**Redesigning a 65-residue minibinder against an SseB-like protein from Lentzea**

The target is a type III secretion system (T3SS) SseB-like protein from Lentzea, possibly one domain of a longer chain.

Target sequence: MHDENEAVAHARRYREGGGNPEAFLRAFRESTVYLQRIDPLSLPVVSIEGLNWLAAFSSPERLQEHLAARGESTEAHYLAVTGERLLDHYLPALPRNTGVVFDNGAEHMMSLPPVRGIVADELAVDA

Starting binder sequence: MIKKKKIKVSKKFIESLFYLTEQWIKYTKNEEMKKSLEKLYKIMLKLYKKMEKGEGPEYEEQIIK

A model of the two together, with the target as the first chain:
């Protein structure tokens, strides 16, 4: 059966030792991802000593699992966007040095670090 | 607008990000990305060392745009 998100499939290959970062990045950019939204214009970002991480999920269900695991309300609103729009449109409006954590809490969890080739050059840690 | 909410940062979360950064470095064939990842790795290593000394991040922030 082919029910899996392509980005999830590629993320799993990293865990199985067959990682292909370019394929994962392409699949992520083409997929729809779900973000917790605090209000219509606001996204939650975890800030740790000058590095920022935004959690994005392959489905609303995985977002709910993440919130439940943190003891948070599962009635949170979400924003559904393509990975491309997240990286190219939403990240520029957030603090510099912001990366994405894909499906946090899942065995196939993957990062999109704030580096050249993943985020816009001016947003990367070495800008 | 960015708004902050204090929450605790788990050592496991930081270790996962550290591991994933190593995986990106290991598998990428893009040299520009690799150099950028190595810079990030150094930053994360400093954070990890701070955590081992009890000086690490004291809270996780949710920033509201």

All structures here are computed models, and every change in binding is a prediction, not a measurement.

Round 1. The first mutations are p.Gln62Leu/p.Lys65Ser, at the C-terminal end of the binder. Gln62 sits on strand 2, where its backbone pairs with the backbone of the target's Val45. Lys65, in the tail just beyond, lies against the target's Ala93 and Leu94. Under p.Gln62Leu/p.Lys65Ser, binding to the target is predicted to be better, and the double mutant becomes the template. Leu62 keeps the backbone pairing and adds contact with the target's Ser47, while Ser65 hydrogen-bonds to the target's Ser42. Binder residues Val9, Phe13 and Ile14 lose their contact with the target's Ile48. A nonpolar side chain probably suits the surface around Val45 better than an amide does, but the two mutations arrive together and cannot be credited separately.

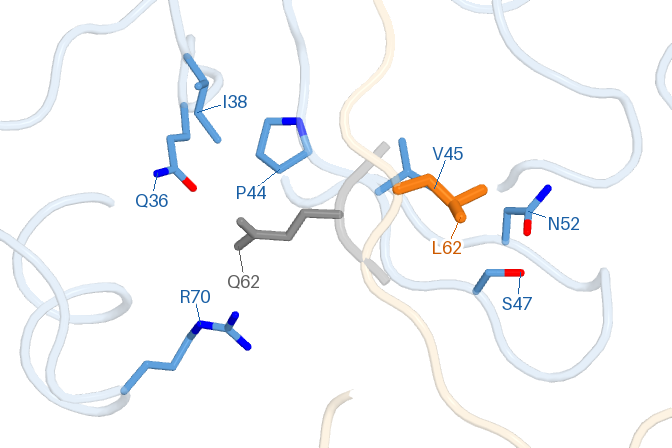
Close-up of p.Gln62Leu, with the old side chain in gray, the new one in orange and target residues including Val45, Ser47 and Asn52 in blue. Each close-up shows one of several predicted models, with close polar atoms joined by dashes; the text counts only contacts that most of the models share.

Round 2. The mutation is p.Ile64Arg, also on strand 2. In the template, Ile64 pairs through its backbone with the target's Leu43, and its side chain rests on the target's Val45, Leu94 and Pro95. Honestly, the p.Ile64Arg mutant looks like a step backward in the prediction, so the template stays as it was. Arg64 has only marginal contact with the target's Leu41 and Ser42, and both the backbone pairing and the nonpolar contacts are gone. The likely reason is that a charged side chain is a poor match for a nonpolar patch.

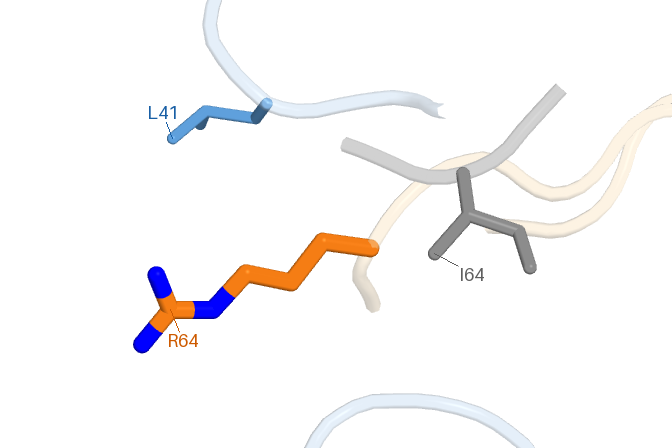
Close-up of p.Ile64Arg near the target's Leu41, with the old binder laid onto the new pose.

Round 3. The mutation is p.Lys39Glu, on helix 2. Lys39 lies against the target's Asp126, an apparently sensible pairing of opposite charges. In the presence of p.Lys39Glu, predicted binding to the target appears enhanced, and Glu39 enters the template. The new side chain still touches Asp126, although both are now negatively charged, and the binder's Trp24 loses a contact with the target's Leu112. Neither change explains the gain. Since this is a single mutation, the credit does belong to position 39, even if the reason stays unclear.

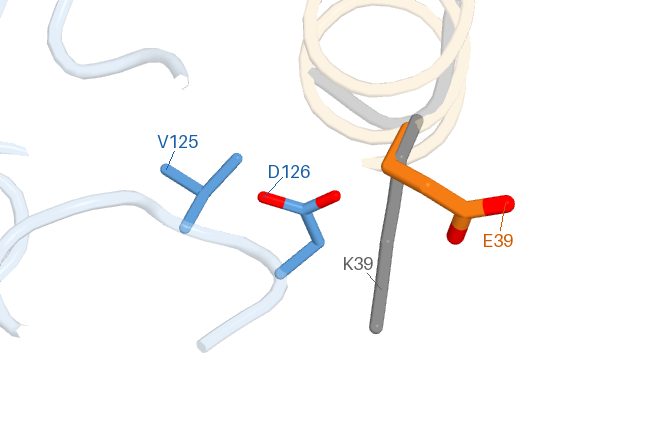
Close-up of p.Lys39Glu beside the target's Val125 and Asp126.

Round 4. Four mutations come together: p.Leu47Ile/p.Pro57Leu/p.Tyr59Thr/p.Ile64Val. Leu47, on helix 2, touches the target's Ile48, Glu49 and Leu51. Pro57, in the loop before strand 2, touches Ile48 and Glu49, and Tyr59, on the strand, touches Ile48. Ile64 has the backbone pairing and nonpolar contacts described in round 2. Binding to the target under p.Leu47Ile/p.Pro57Leu/p.Tyr59Thr/p.Ile64Val is predicted to be improved, and all four are carried forward. Ile47 keeps Glu49 and Leu51, Leu57 keeps Glu49, Thr59 keeps Ile48, and Val64 keeps its backbone pairing and Leu94. The binder's Val9, Phe13 and Ile14 settle back onto Ile48. Smaller side chains at 59 and 64 may let the two surfaces fit more closely, but nothing here separates the four contributions.

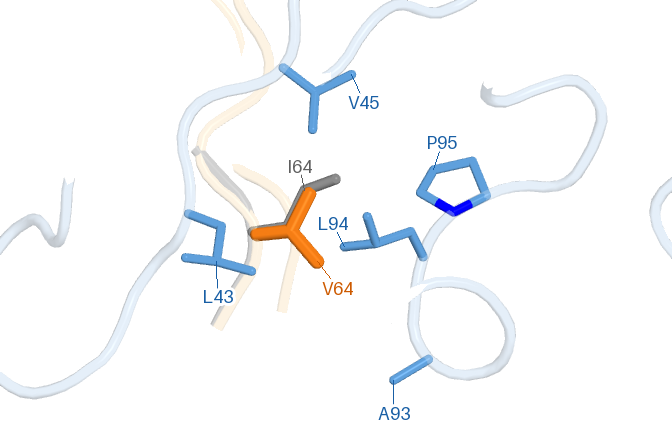
Close-up of p.Ile64Val with the target's Leu43, Val45, Ala93, Leu94 and Pro95.

Round 5. The mutations are p.Tyr27Asn/p.Glu32Lys/p.Glu58Asn/p.Ser65Asn. Tyr27, on helix 1, touches the target's Tyr14 and Pro21. Glu32, on helix 2, forms a salt bridge with the target's Arg116 but sits near the like-charged Asp121. Glu58, in the loop, makes backbone hydrogen bonds to the target's Glu49, and Ser65 hydrogen-bonds to Ser42. Outcome of p.Tyr27Asn/p.Glu32Lys/p.Glu58Asn/p.Ser65Asn: it is predicted to leave the complex with the target unchanged, and the template stands. Asn27 gains a hydrogen bond to Tyr14, and Asn58 keeps the backbone bonds. Lys32 and Asn65 are left with only slight contact. The new bond at 27 may offset some of what is lost elsewhere.

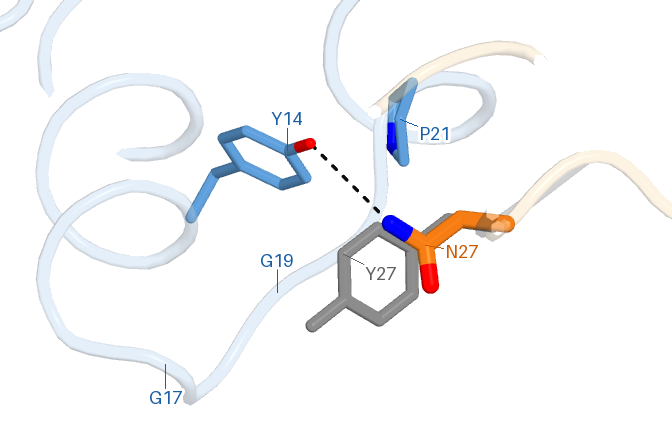
Close-up of p.Tyr27Asn with the target's Tyr14, Gly17, Gly19 and Pro21.

Round 6. The mutation is p.Glu60His, on strand 2. Glu60 meets the target through its backbone, which pairs with that of the target's Ser47; its side chain has no listed partner. With p.Glu60His, the binder may well bind the target just as before, according to the prediction, and the template keeps Glu60. His60 makes the same backbone pairing. That is probably why the swap matters so little: the contact depends on the strand, not on the side chain.

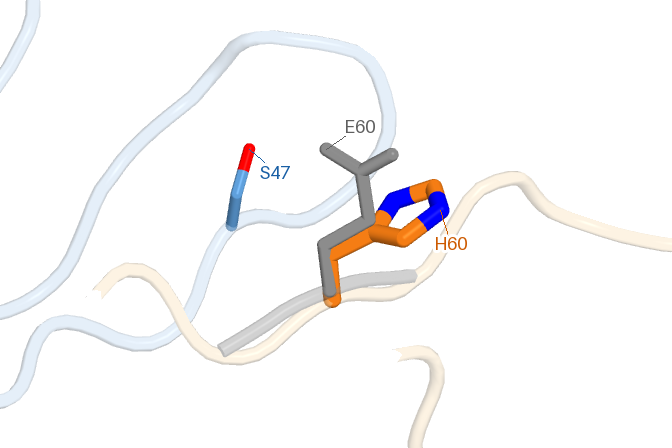
Close-up of p.Glu60His beside the target's Ser47.

Round 7. The mutations are p.Glu32Lys/p.Ile43Arg, both on helix 2. Glu32 has its salt bridge with the target's Arg116, plus a backbone hydrogen bond to the same residue. Ile43 rests on the target's Val125. Under p.Glu32Lys/p.Ile43Arg, binding to the target is predicted to be unaffected, and neither mutation is kept. Lys32 now forms a salt bridge with the target's Asp121 while still touching Arg116, and Arg43 moves to Leu51. One salt bridge has been exchanged for another, which plausibly accounts for the even result at 32.

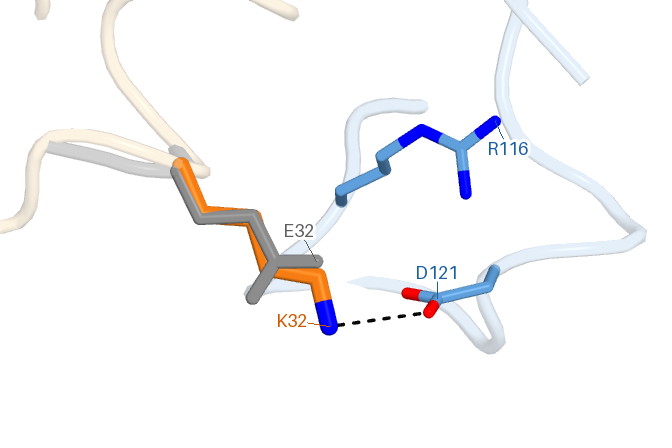
Close-up of p.Glu32Lys between the target's Arg116 and Asp121.

Round 8. The mutation is p.Glu39Tyr, at the helix 2 position changed in round 3. Glu39 touches the target's Asp126. Honestly, the p.Glu39Tyr mutant looks like a wash in the prediction, and Glu39 remains in the template. Tyr39 reaches both Val125 and Asp126, and the binder's Ile2 picks up the target's Pro95. The extra contact brings no predicted gain. Tyr39 and Glu39 both lack the positive charge of the original lysine, so a negative charge as such does not seem to be required.

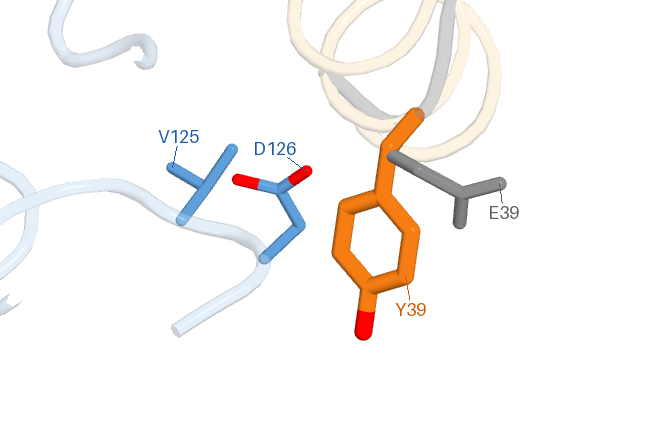
Close-up of p.Glu39Tyr with the target's Val125 and Asp126.

Round 9. The mutations are p.Ile43Arg/p.Glu58Asn. Ile43, on helix 2, touches the target's Val125, and Glu58, in the loop, holds the target's Glu49 through backbone hydrogen bonds. In the presence of p.Ile43Arg/p.Glu58Asn, predicted binding to the target appears unaffected, and the template does not change. Arg43 touches Leu51, and its side chain hydrogen-bonds to the backbone of the target's Glu49 and Gly50. Asn58 keeps the backbone bonds of Glu58. The polar contacts of Arg43 may make up for the nonpolar one it gives up.

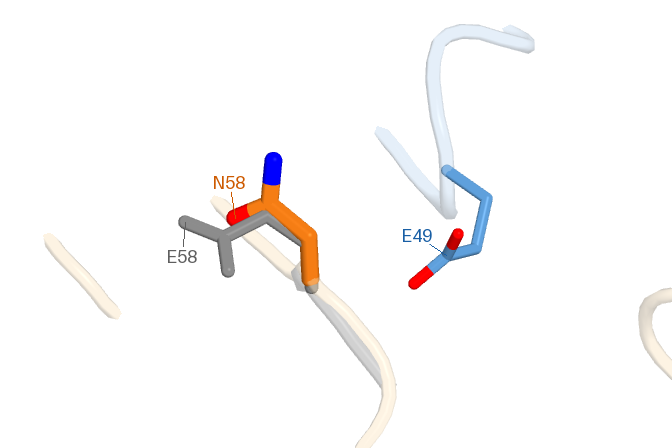
Close-up of p.Glu58Asn beside the target's Glu49.

Round 10. The mutations are p.Lys12Glu/p.Ile43Arg. Lys12, on helix 1, has no steady contact with the target, while Ile43 touches Val125 as before. Binding to the target under p.Lys12Glu/p.Ile43Arg is predicted to be preserved, and the template is retained. Glu12 also finds no steady partner, and Arg43 again rests on the target's Leu51, this time without the hydrogen bonds of round 9. A charge reversal away from the interface would be expected to have little effect.

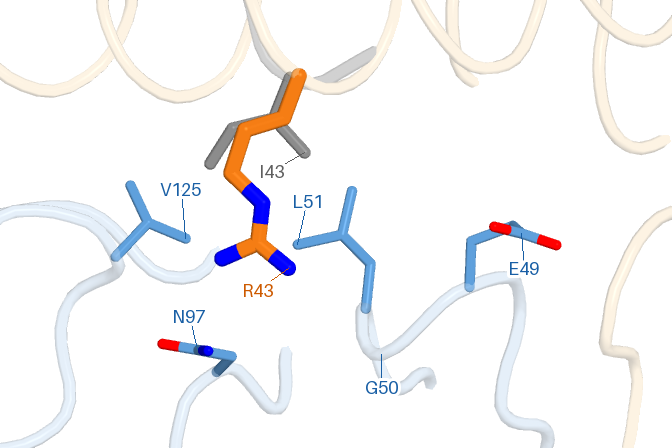
Close-up of p.Ile43Arg with the target's Glu49, Gly50, Leu51, Asn97 and Val125.

Round 11. The mutations are p.Ile7Leu/p.Ser36Asp/p.Glu58Ala/p.Leu62Gln. Ile7, in the N-terminal loop, touches the target's Val46. Ser36, on helix 2, touches Val115 and Arg116, and its side chain hydrogen-bonds to Asp126 and to the backbone of Arg116. Glu58 has its backbone bonds to Glu49, and Leu62 pairs with Val45 while covering Val45 and Ser47. Outcome of p.Ile7Leu/p.Ser36Asp/p.Glu58Ala/p.Leu62Gln: it is predicted to destabilize the complex with the target by a large margin, and the template stays. Asp36 gains a salt bridge with Arg116 but loses its bond to Asp126, where like charges would now repel. Ala58 loses the backbone bonds, and Gln62 loses its pairing and touches only the target's Ile38. The damage along strand 2 is the likeliest cause, though the four mutations are not separated.

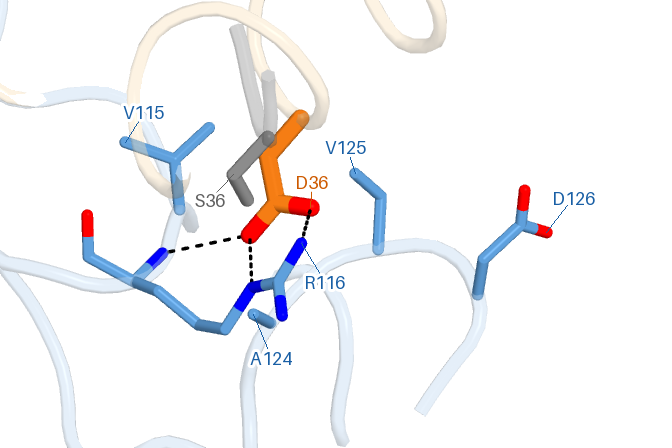
Close-up of p.Ser36Asp with the target's Val115, Arg116, Ala124, Val125 and Asp126.

Round 12. The mutation is p.Glu58Asn, now alone. Glu58 contacts the target's Glu49 through backbone hydrogen bonds. With p.Glu58Asn, the binder may well bind the target just as before, the model predicts, and Glu58 stays. Asn58 preserves those bonds, although the binder's Gln23 and Trp24 lose their backbone hydrogen bonds to the target's Tyr14. The side chain at 58 seems to matter little as long as the backbone stays in place.

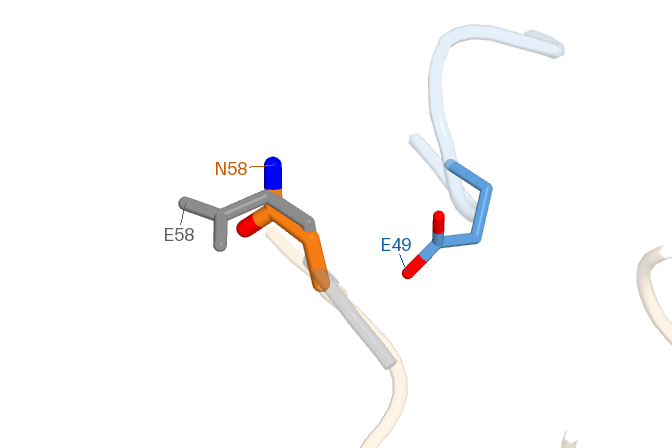
Close-up of p.Glu58Asn, as a single mutation, beside the target's Glu49.

Round 13. The mutations are p.Tyr27Asn/p.Glu32Lys, a pair already seen within round 5. Tyr27 touches the target's Tyr14 and Pro21, and Glu32 bridges to Arg116. Under p.Tyr27Asn/p.Glu32Lys, binding to the target is predicted to be unaffected, so the template is kept. Asn27 holds both neighbors and adds a hydrogen bond to Tyr14, while Lys32 forms its salt bridge with Asp121. New polar contacts probably balance the old ones.

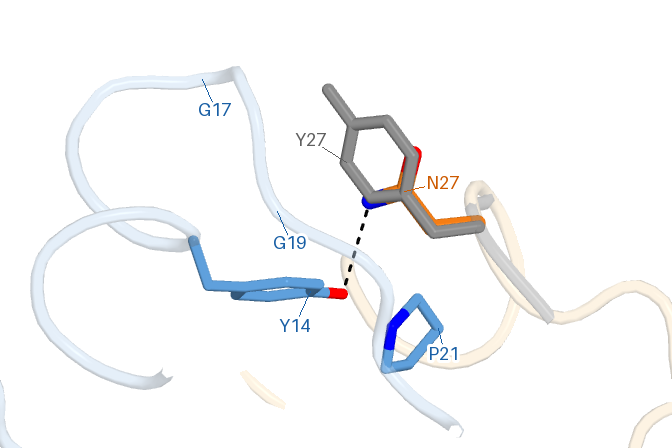
Close-up of p.Tyr27Asn, here paired with p.Glu32Lys, near the target's Tyr14, Gly17, Gly19 and Pro21.

Round 14. The mutations are p.Glu39Lys/p.Glu58Val/p.Leu62Glu/p.Val64Ile. Two of them, at 39 and 64, restore starting residues. Glu39 touches Asp126, Glu58 bonds to Glu49 through its backbone, Leu62 covers Val45 and Ser47, and Val64 touches Leu94. Honestly, the p.Glu39Lys/p.Glu58Val/p.Leu62Glu/p.Val64Ile mutant looks like a step backward in the prediction, and none of it is adopted. Lys39 still touches Asp126, Val58 adds side-chain contact with Glu49, and Ile64 regains Val45 and Pro95. Glu62 keeps only its backbone pairing. Placing a charge where leucine covered the target is a plausible cause, but the return of Lys39 may also contribute.

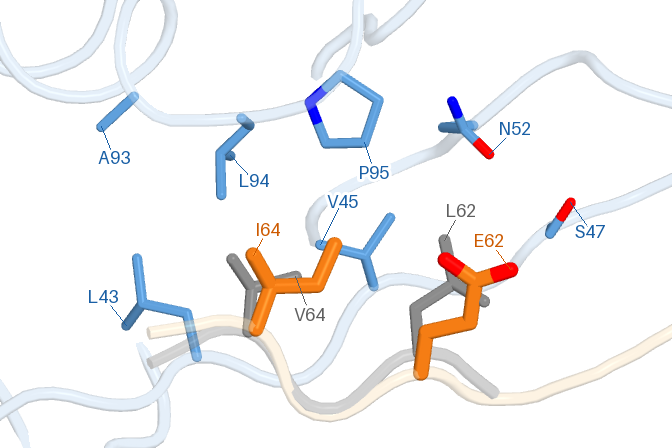
Close-up of p.Leu62Glu and p.Val64Ile with target residues including Leu43, Val45, Ser47, Leu94 and Pro95.

Round 15. The mutations are p.Gln23Asn/p.Leu62Thr. Gln23, on helix 1, touches the target's Tyr14 and makes a backbone hydrogen bond to it. Leu62 has the strand contacts already described. In the presence of p.Gln23Asn/p.Leu62Thr, predicted binding to the target appears diminished, and the template holds. Asn23 reproduces the contacts of Gln23, whereas Thr62 keeps the backbone pairing but loses its side-chain contacts with Val45 and Ser47. The smaller, more polar residue at 62 is therefore the likelier culprit, though not an isolated one.

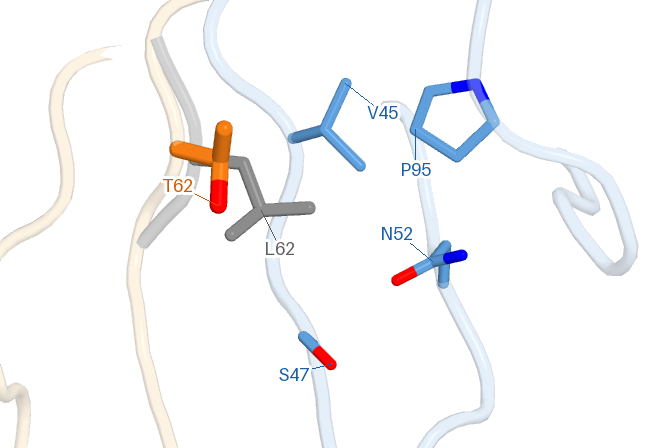
Close-up of p.Leu62Thr with the target's Val45, Ser47, Asn52 and Pro95.

Round 16. The mutation is p.Gln23Gly, on helix 1. Gln23 touches the target's Tyr14 and bonds to it through its backbone. Binding to the target under p.Gln23Gly is predicted to be preserved, and Gln23 remains in the template. Gly23 has only slight contact with Tyr14 and Pro21, and the backbone bond is gone. The neighboring Trp24 shifts, gaining the target's Glu22 and Leu112 but losing Phe24 and Met110. These new contacts may compensate for the missing side chain.

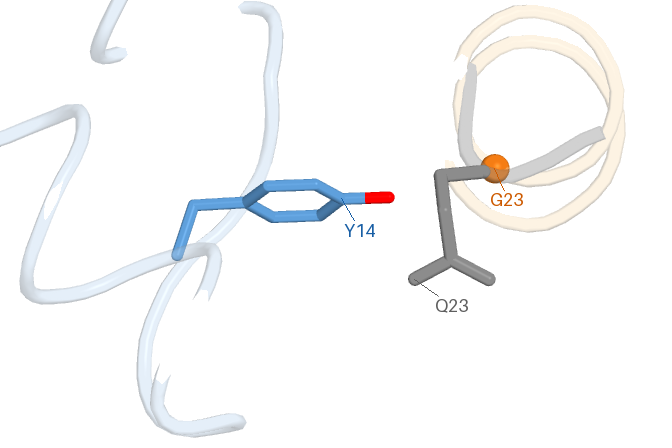
Close-up of p.Gln23Gly beside the target's Tyr14.

Round 17. The mutations are p.Leu20Ile/p.Glu58Met/p.Glu60Ser/p.Ser65Gly. Leu20, on helix 1, touches the target's Arg15, Met109, Met110 and Ser111. Glu58 and Glu60 pair through their backbones with Glu49 and Ser47, and Ser65 hydrogen-bonds to Ser42. Outcome of p.Leu20Ile/p.Glu58Met/p.Glu60Ser/p.Ser65Gly: it is predicted to destabilize the complex with the target, so the template is unchanged. Ile20 loses Arg15, Met58 and Ser60 keep their backbone pairings, and Gly65, having no side chain, cannot replace the serine's bond. Trp24 also loses its contacts with Ser111. Several small losses may add up, but no single one can be blamed.

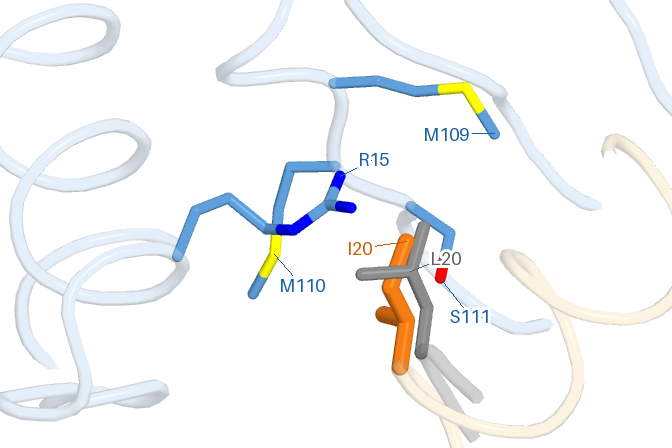
Close-up of p.Leu20Ile with the target's Arg15, Met109, Met110 and Ser111.

Round 18. The mutations are p.Ile7Phe/p.Tyr19Ile/p.Ile43Lys/p.Leu57Asp. Ile7 touches the target's Val46, Tyr19 on helix 1 only grazes Arg15, Ile43 touches Val125, and Leu57 touches Glu49. With p.Ile7Phe/p.Tyr19Ile/p.Ile43Lys/p.Leu57Asp, the binder may well bind the target less avidly, by prediction, and the template survives intact. Phe7 adds Arg70 to Val46, Ile19 touches nothing steadily, and Lys43 stays on Val125. Asp57 nearly loses Glu49, as might be expected when two negative charges meet, but the other three mutations may share the blame.

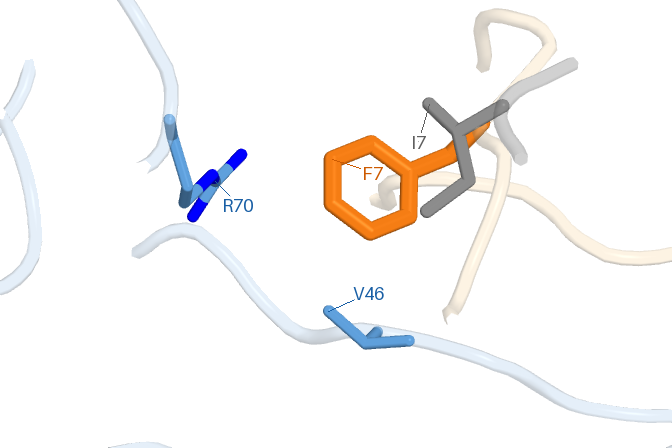
Close-up of p.Ile7Phe with the target's Val46 and Arg70.

The best design is the one that emerges from round 4. It differs from the start by p.Lys39Glu/p.Leu47Ile/p.Pro57Leu/p.Tyr59Thr/p.Gln62Leu/p.Ile64Val/p.Lys65Ser and is predicted to bind far better.

Final binder sequence: MIKKKKIKVSKKFIESLFYLTEQWIKYTKNEEMKKSLEELYKIMLKIYKKMEKGEGLETEELIVS

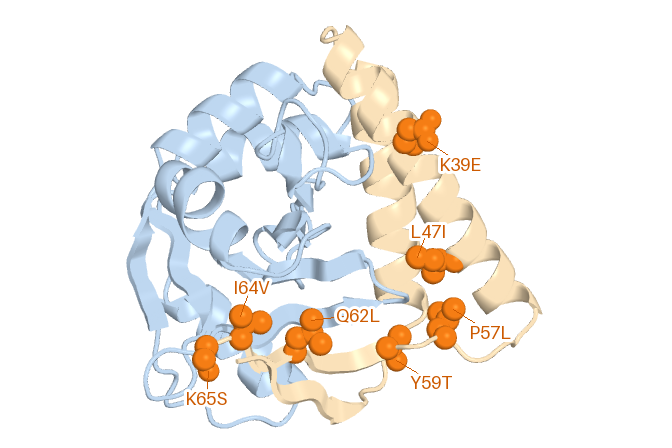
The whole final complex, with the target in pale blue, the binder in pale orange and the side chains that differ from the start as orange spheres.

What does this target want from a binder? Above all, the predictions favor a strand that pairs with the target's own edge from Leu43 to Glu49. Binder positions 58, 60, 62 and 64 supply the backbone bonds. At 62 they favor leucine: glutamine, glutamate and threonine all appear in weaker designs, though always alongside other mutations. At 64 they favor a nonpolar residue, and arginine, tested alone, is one to avoid. Valine and isoleucine both fit there, and the choice between them is unresolved. At 58 and 60 the side chain is freer, since asparagine and histidine respectively are tolerated alone. Serine at 65 offers a useful bond to Ser42, but its own contribution is never isolated.

The two helices carry the rest. On helix 1, Phe13, Leu17, Leu20 and Trp24 cover a largely nonpolar surface that includes Ile48, Trp53, Val101, Met109 and Met110. On helix 2, Leu37, Leu40 and Ile47 do the same around Leu51, Pro113 and Val115. Large nonpolar side chains look right for these positions, although most are never varied.

The rim is more forgiving. Position 23 tolerates glycine, and position 32 accepts either charge in the combinations tried, because Arg116 and Asp121 lie close together. Position 43 accepts arginine in two pairings. At 39, glutamate is predicted to beat lysine and tyrosine to match glutamate, so a nearby aspartate is no guarantee that lysine will help. The predictions advise against placing charged or strongly polar side chains on the nonpolar strand surface, and against giving up backbone pairing for a new contact at the rim.